The target is holo-[acyl-carrier-protein] synthase from Bacillales.

Target sequence: MIYGIGIDIQEITQFEEILHRQQDRFLRRIFTDQELSYCSRYNSPAQHLAARWAVKEAFLKAAGTGLRGGYRLADLEVSNLPSGKPELILHGQVREDMERAGVNVYISLSHSGDYAAGQVVLWTTVSVSCPCTG

Starting minibinder: RRDQLRRIFAEGDEPHLRLLDAIADDDGDFEAVIRLIARNLAKDYGLDPDEMLAFAREYVRERRRARR

In silico complex, binder last:
């Protein structure tokens, strides 16, 4: 069943400005080296960074107040399979919390025009009505 | 004036405030990053974006002064 859902929309120009002003060294606090490397392969990295940020924001919205703890945005890593399909790899405390809760994460992301969007669905394999009490 | 942010700060788990702390611990100019963070905080908590940007700038400045 769905444990949580989130969506976020980001303006690509904000990331263009970060890159233009050479403030990108701070992005290593937000994105993993693998994410930065993947995005830098494109002529326009900003839209890919914006989409990944949107996924991270969507995750925080989907998790809401159901999970406590200081999550780091770099612990929410967007990775692409060889097919090109994106997936979210969790690290650190957020990984442990989701495993403990029996929650799986599914994502989608896209960009068009001036905007990028990210969507997150948190899915639990644990029944809401626990049959073990029966 | 920022009661919602005070609640978030008291819980100690807001990742955007942790990023502002990291900016404050750095001597560099990260105005574009501050703007990104402030806009997302405003969206997340239904606050005015311009007021949130002013808050974020002041938050960083105050923390930098406290380090001196």
């Amino acid at each position: 069943m769905i444990y949580g859902i989130g969506i976020d929309i980001q303006e690509i120009t904000q990331f263009e400005e970060i890159l233009h002003r050479q403030q990108d060294r701070f992005l290593r606090r937000i994105f993993t080296d693998q994410e930065l490397s993947y995005c830098s392969r494109y002529n326009s990295p900003a839209q890919h960074l914006a989409a990944r940020w949107a996924v991270k924001e969507a995750f925080l919205k989907a998790a809401g107040t159901g999970l406590r703890g200081g999550y780091r945005l770099a612990d929410l890593e967007v990775s692409n399979l060889p097919s090109g399909k994106p997936e979210l790899i969790l690290h650190g405390q957020v990984r442990e919390d989701m495993e403990r809760a029996g929650v799986n994460v599914y994502i989608s992301l896209s960009h068009s025009g001036d905007y990028a969007a990210g969507q997150v669905v948190l899915w639990t394999t644990v029944s809401v009505s626990c049959p073990c009490t029966g | 004036r920022r009661d919602q942010l005070r609640r978030i700060f008291a819980e100690g788990d807001e990742p955007h405030l942790r990023l502002l702390d990291a900016i404050a611990d750095d001597d560099g100019d990260f105005e574009a990053v501050i703007r990104l963070i402030a806009r997302n905080l405003a969206k997340d908590y239904g606050l005015d974006p311009d007021e949130m940007l002013a808050f974020a700038r002041e938050y960083v400045r105050e923390r930098r002064r406290a380090r001196r």

All structures and outcomes here are computed rather than measured, with each effect judged by comparing predicted interfaces.

The first step makes the binder mutations D13A and H16M, and computed binding drops sharply. D13 lay against the target's G69, while H16 touched its W53 and hydrogen-bonded to its E57, a bond methionine cannot replace. The variant cannot be placed reliably, and the starting design remains the current lead.

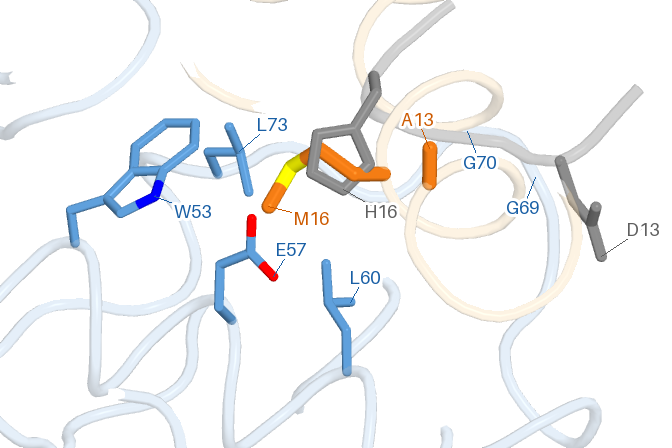
H16M and D13A near the target's W53, E57 and G69, with old side chains gray, new ones orange and target residues blue. These views use one predicted model apiece and draw its polar contacts as dashes; the discussion ignores those that don't recur across predictions.

Next come D29G, F30T, E31D and N40G, which are predicted to weaken binding. The binder's F30 spanned the target's Q23, R25 and F26, but threonine reaches only Q23. Glycine at binder position 40, having no side chain, gives up the hydrogen bonds to the target's Q10 and W53.

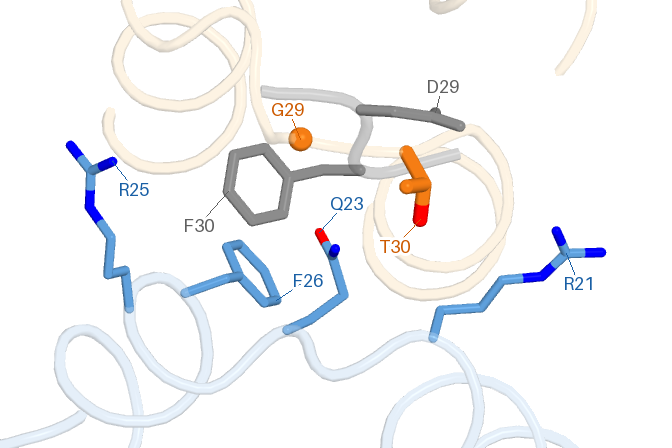
F30T and D29G near the target's Q23, R25 and F26.

Pairing R18I with E31Q is predicted to destabilize the complex badly. Losing the binder's R18 removes a positive charge beside the target's R72, which sounds useful. However, the binder shifts, the isoleucine settles against the target's F26 and R29, and the binder's H16 loses its hold on the target's W53 and E57.

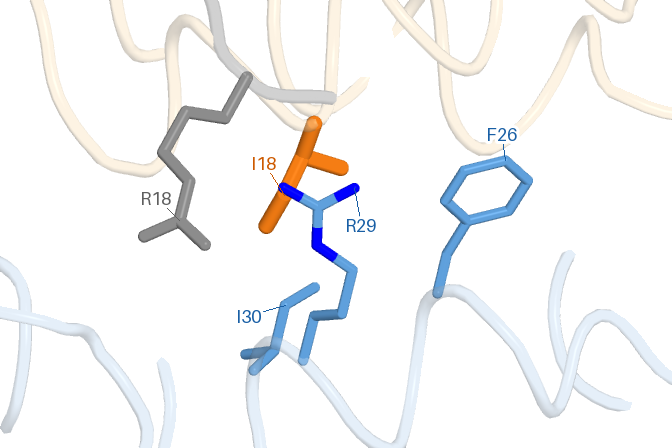
R18I with the target's F26, R29 and I30, the old binder laid onto the new pose.

With L19F and E31D, computed binding goes down. The binder's L19 nestled among the target's F26, R29, I30 and W53. Phenylalanine picks up the target's L73 but leaves R29 and W53, suggesting that a flat ring fits this greasy patch less well.

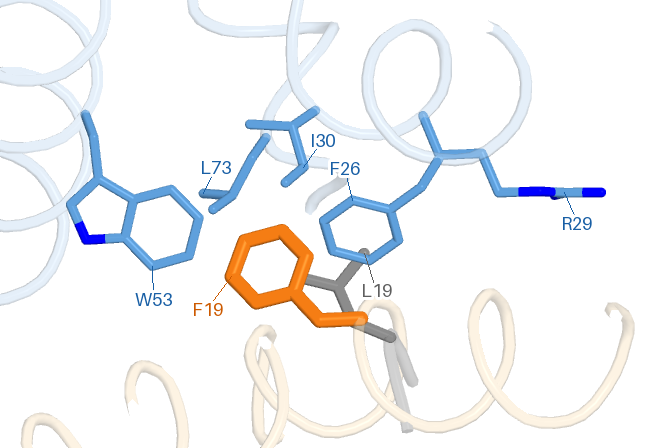
L19F among the target's F26, R29, I30, W53 and L73.

I23F and D26E are expected to hurt considerably. The larger ring still meets the target's F26, but the binder's L19 and A22 no longer do. Glutamate keeps the charge of the binder's D26, yet loses its salt bridge to the target's R25.

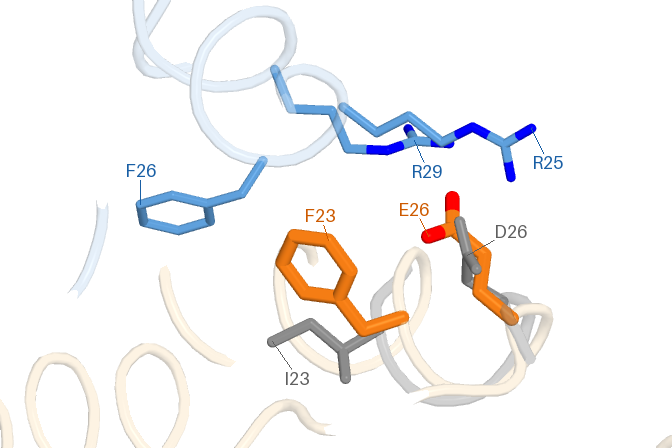
I23F and D26E beside the target's R25, F26 and R29.

A step combining I23T, D26Q, E31T and D44Q is predicted to bind far more weakly. It removes the binder's negative D44 from beside the target's E57, but threonine at binder position 23 only grazes the target's F26, and neutral glutamine cannot keep the salt bridge to its R25. Those losses may outweigh any relief from repulsion.

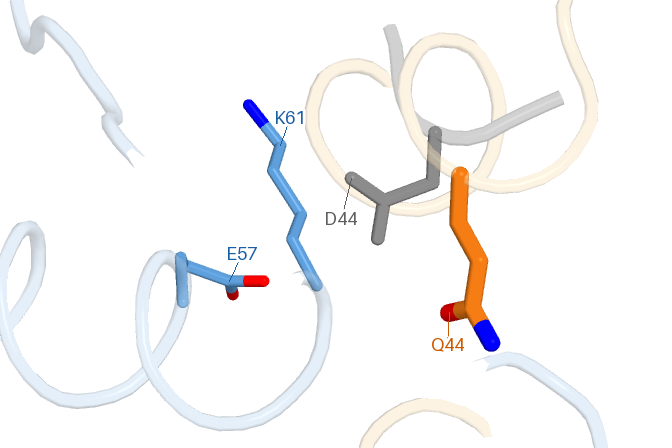
D44Q near the target's E57 and K61.

After D13I, L19Y, R35H and D44H, computed binding falls steeply. Tyrosine brings bulk and a hydroxyl to the binder's hydrophobic position 19, and histidine is a poor substitute for the binder's R35 in pairing with the target's E17. Both are plausible causes, but the variant's placement is too uncertain to tell.

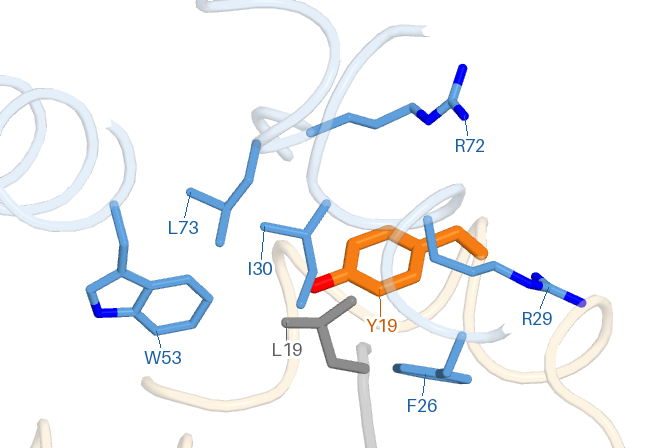
L19Y near the target's F26, I30 and W53, the variant laid onto the earlier design's pose.

I23A with R35Q is predicted to destabilize the complex. Alanine is too short to keep contact with the target's F26. Glutamine surrenders the salt bridge to the target's E17 and merely brushes its Q14.

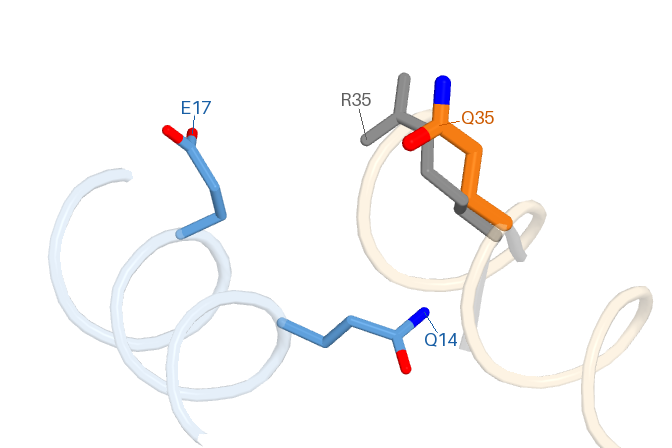
R35Q beside the target's Q14 and E17.

The combination of I23T and N40H is expected to hurt. Threonine does touch the target's F26 this time, and histidine hydrogen-bonds to its E57. But the binder's positions 40 and 19 both lose the target's W53, which may be the greater cost.

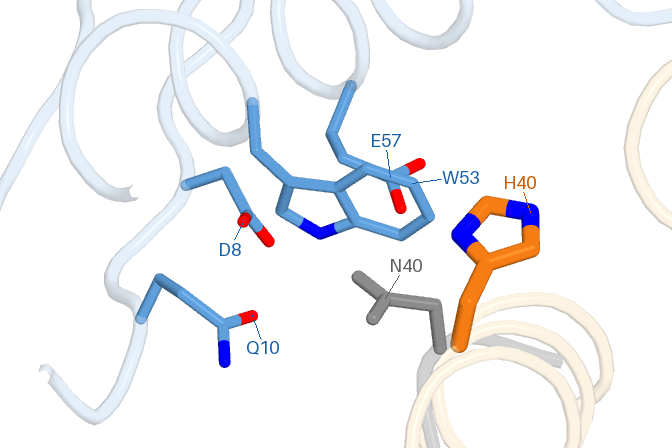
N40H near the target's Q10, W53 and E57.

With V33S and N40T, computed binding goes up. Serine gives up valine's contact with the target's I18, but stays against its F26 and adds a side-chain hydrogen bond to its Q23. Threonine drops asparagine's hydrogen bonds while remaining against the target's W53 and E57, so a snug fit may matter more there than those bonds. Neither mutation can be credited alone, and both carry forward into the current lead.

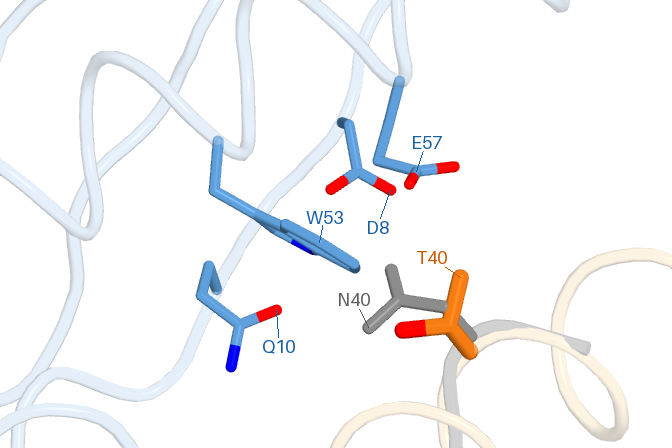
N40T near the target's Q10, W53 and E57.

On that background, L36S and T40E are predicted to weaken binding greatly. The binder's L36 sat among the target's Q14, F15, I18, F26 and W53, a largely hydrophobic space that serine is unlikely to fill. Glutamate would also put a negative charge near the target's E57. These are inferences, since no dependable bound arrangement emerges.

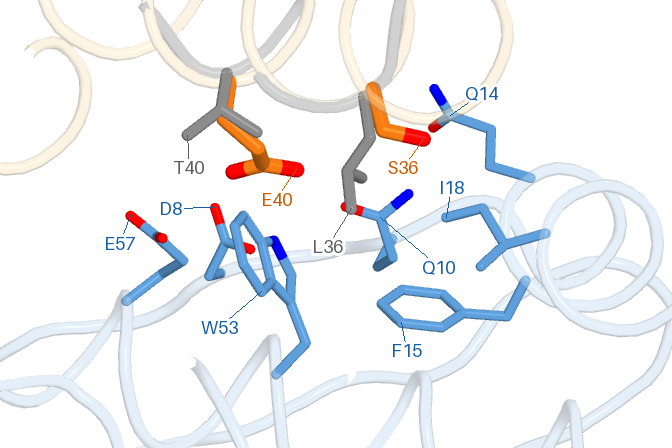
L36S and T40E near the target's F15, I18, W53 and E57, the variant laid onto the earlier design's pose.

L19F, S33A, R35K and R39K together send computed binding far down. Phenylalanine again loses the target's W53, and alanine lacks the hydroxyl that bonded to its Q23. Lysine preserves the salt bridge from binder position 39 to the target's E11, but not the one from position 35 to its E17.

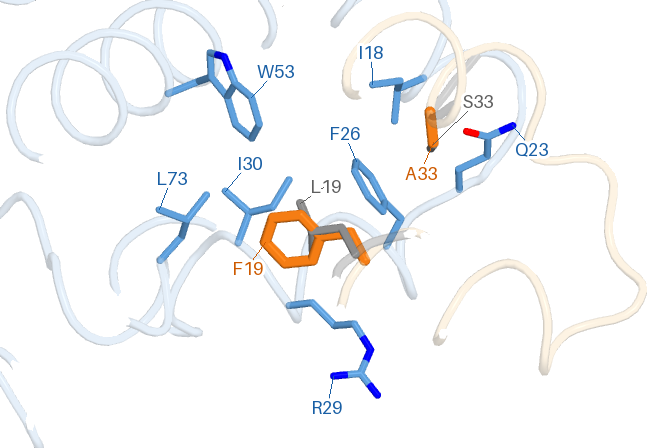
L19F and S33A near the target's Q23, F26, I30 and W53.

G12L and E14P leave computed binding essentially unchanged. Neither binder position had a lasting contact with the target, and the new leucine only skims its R68. The current lead stays as it is.

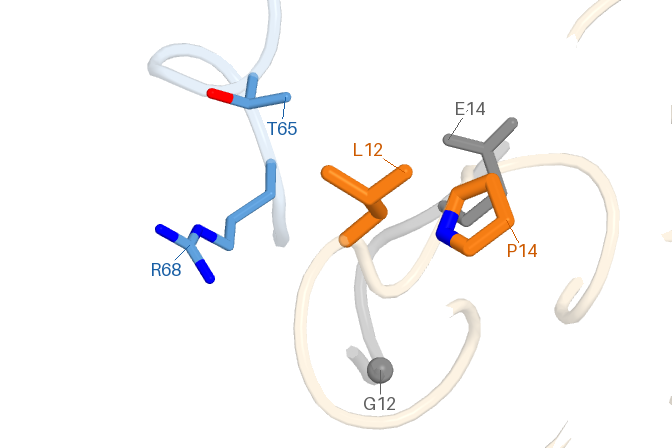
G12L and E14P near the target's T65 and R68, the old binder laid onto the new pose.

The next step, H16G with S33V, is predicted to bind more weakly. Glycine removes the binder's H16 contacts with the target's W53 and E57. The restored valine regains the target's I18 but forfeits the side-chain hydrogen bond to its Q23.

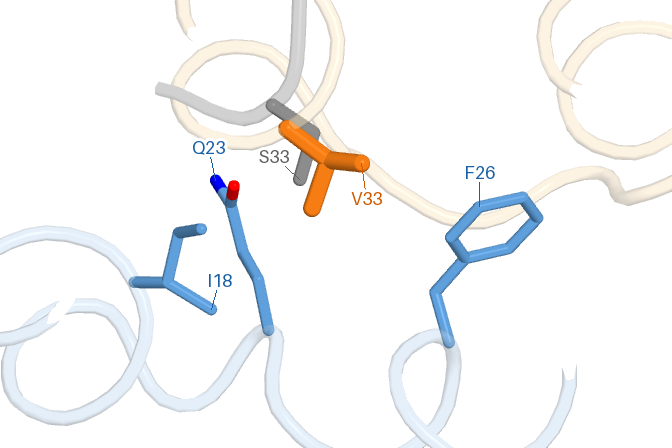
S33V beside the target's I18, Q23 and F26.

L19Q, A22G, A32P and L36V are expected to hurt a great deal. Polar glutamine withdraws from the target's F26, R29 and W53, and the shorter valine no longer reaches F26. Proline touches more of the target, including its R21 and Q23, but may strain the binder's helix.

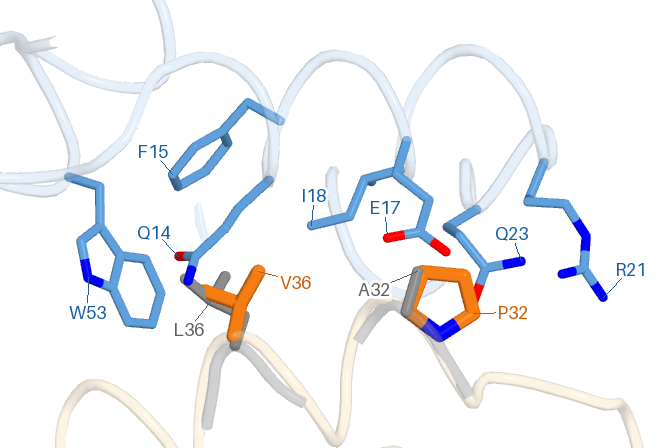
L36V and A32P near the target's F15, I18, R21, Q23 and W53.

P15T, A22G, F30M and F55V are predicted to stabilize the complex. Threonine keeps proline's contact with the target's L73 and adds a hydrogen bond to the backbone of its Y71. The glycine backbone bonds to the target's R29, which also gains a salt bridge from the binder's D26. Methionine keeps the target's Q23 but not its F26, and binder position 55 stays off the interface. The new polar contacts may explain the gain, although A22G also appeared in the previous step, so context seems to matter. All four mutations enter the current lead.

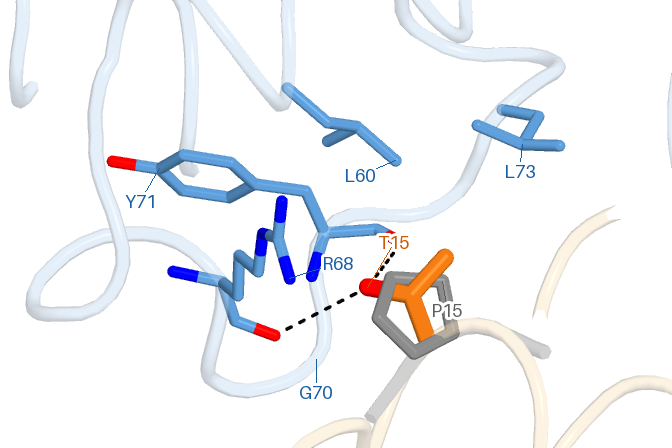
P15T near the target's G70, Y71 and L73.

With L36M and R39E, computed binding goes down. Methionine keeps the same neighbors as leucine, which casts suspicion on the charge reversal. The binder's new E39 hydrogen-bonds to the target's Q14 but faces its E11 with a like charge instead of a salt bridge. The binder's R35 also loses the target's E17.

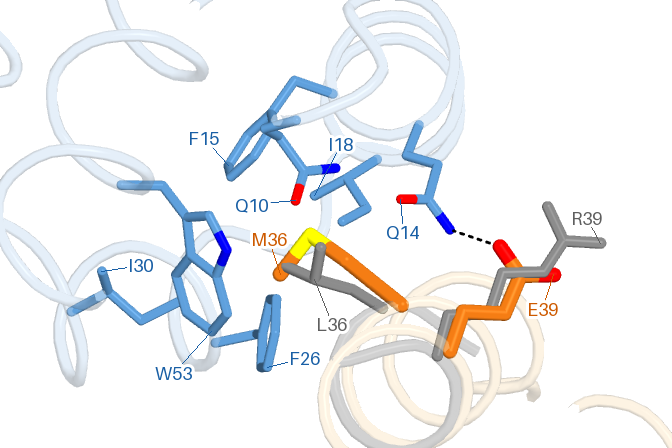
L36M and R39E near the target's Q14, F15, I18 and W53.

The best design overall carries P15T, A22G, F30M, V33S, N40T and F55V. Its interface is modelled with confidence, and it is predicted to bind more tightly than the start.

Final minibinder: RRDQLRRIFAEGDETHLRLLDGIADDDGDMEASIRLIARTLAKDYGLDPDEMLAVAREYVRERRRARR

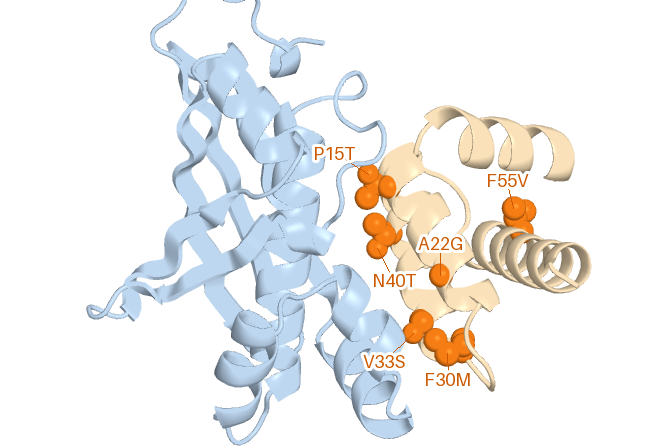
The final complex, with the target pale blue, the binder pale orange and side chains that differ from the start as orange spheres.

The predictions favor aliphatic side chains at the heart of this interface: the binder's L19 against the target's I30 and W53, I23 against its F26, and L36 among its F15, I18, F26 and W53. At binder position 40, they favor a compact threonine beside the target's W53 and E57.

Around that core, the favored design makes hydrogen bonds from the binder's T15 to the target's Y71 backbone, from H16 to its E57, from the G22 backbone to its R29, and from S33 to its Q23. Charges are complementary, with the binder's R35, R39 and K43 meeting the target's E17, E11 and D8, and the binder's D26 and D29 meeting the target's R29 and R21.

Since mutations always came in groups, the warnings apply tentatively to single positions. The predictions argue against aromatic or polar replacements at binder positions 19 and 23, smaller side chains at 23 and 36, losing H16 or R35, and negative charge at 39 or 40.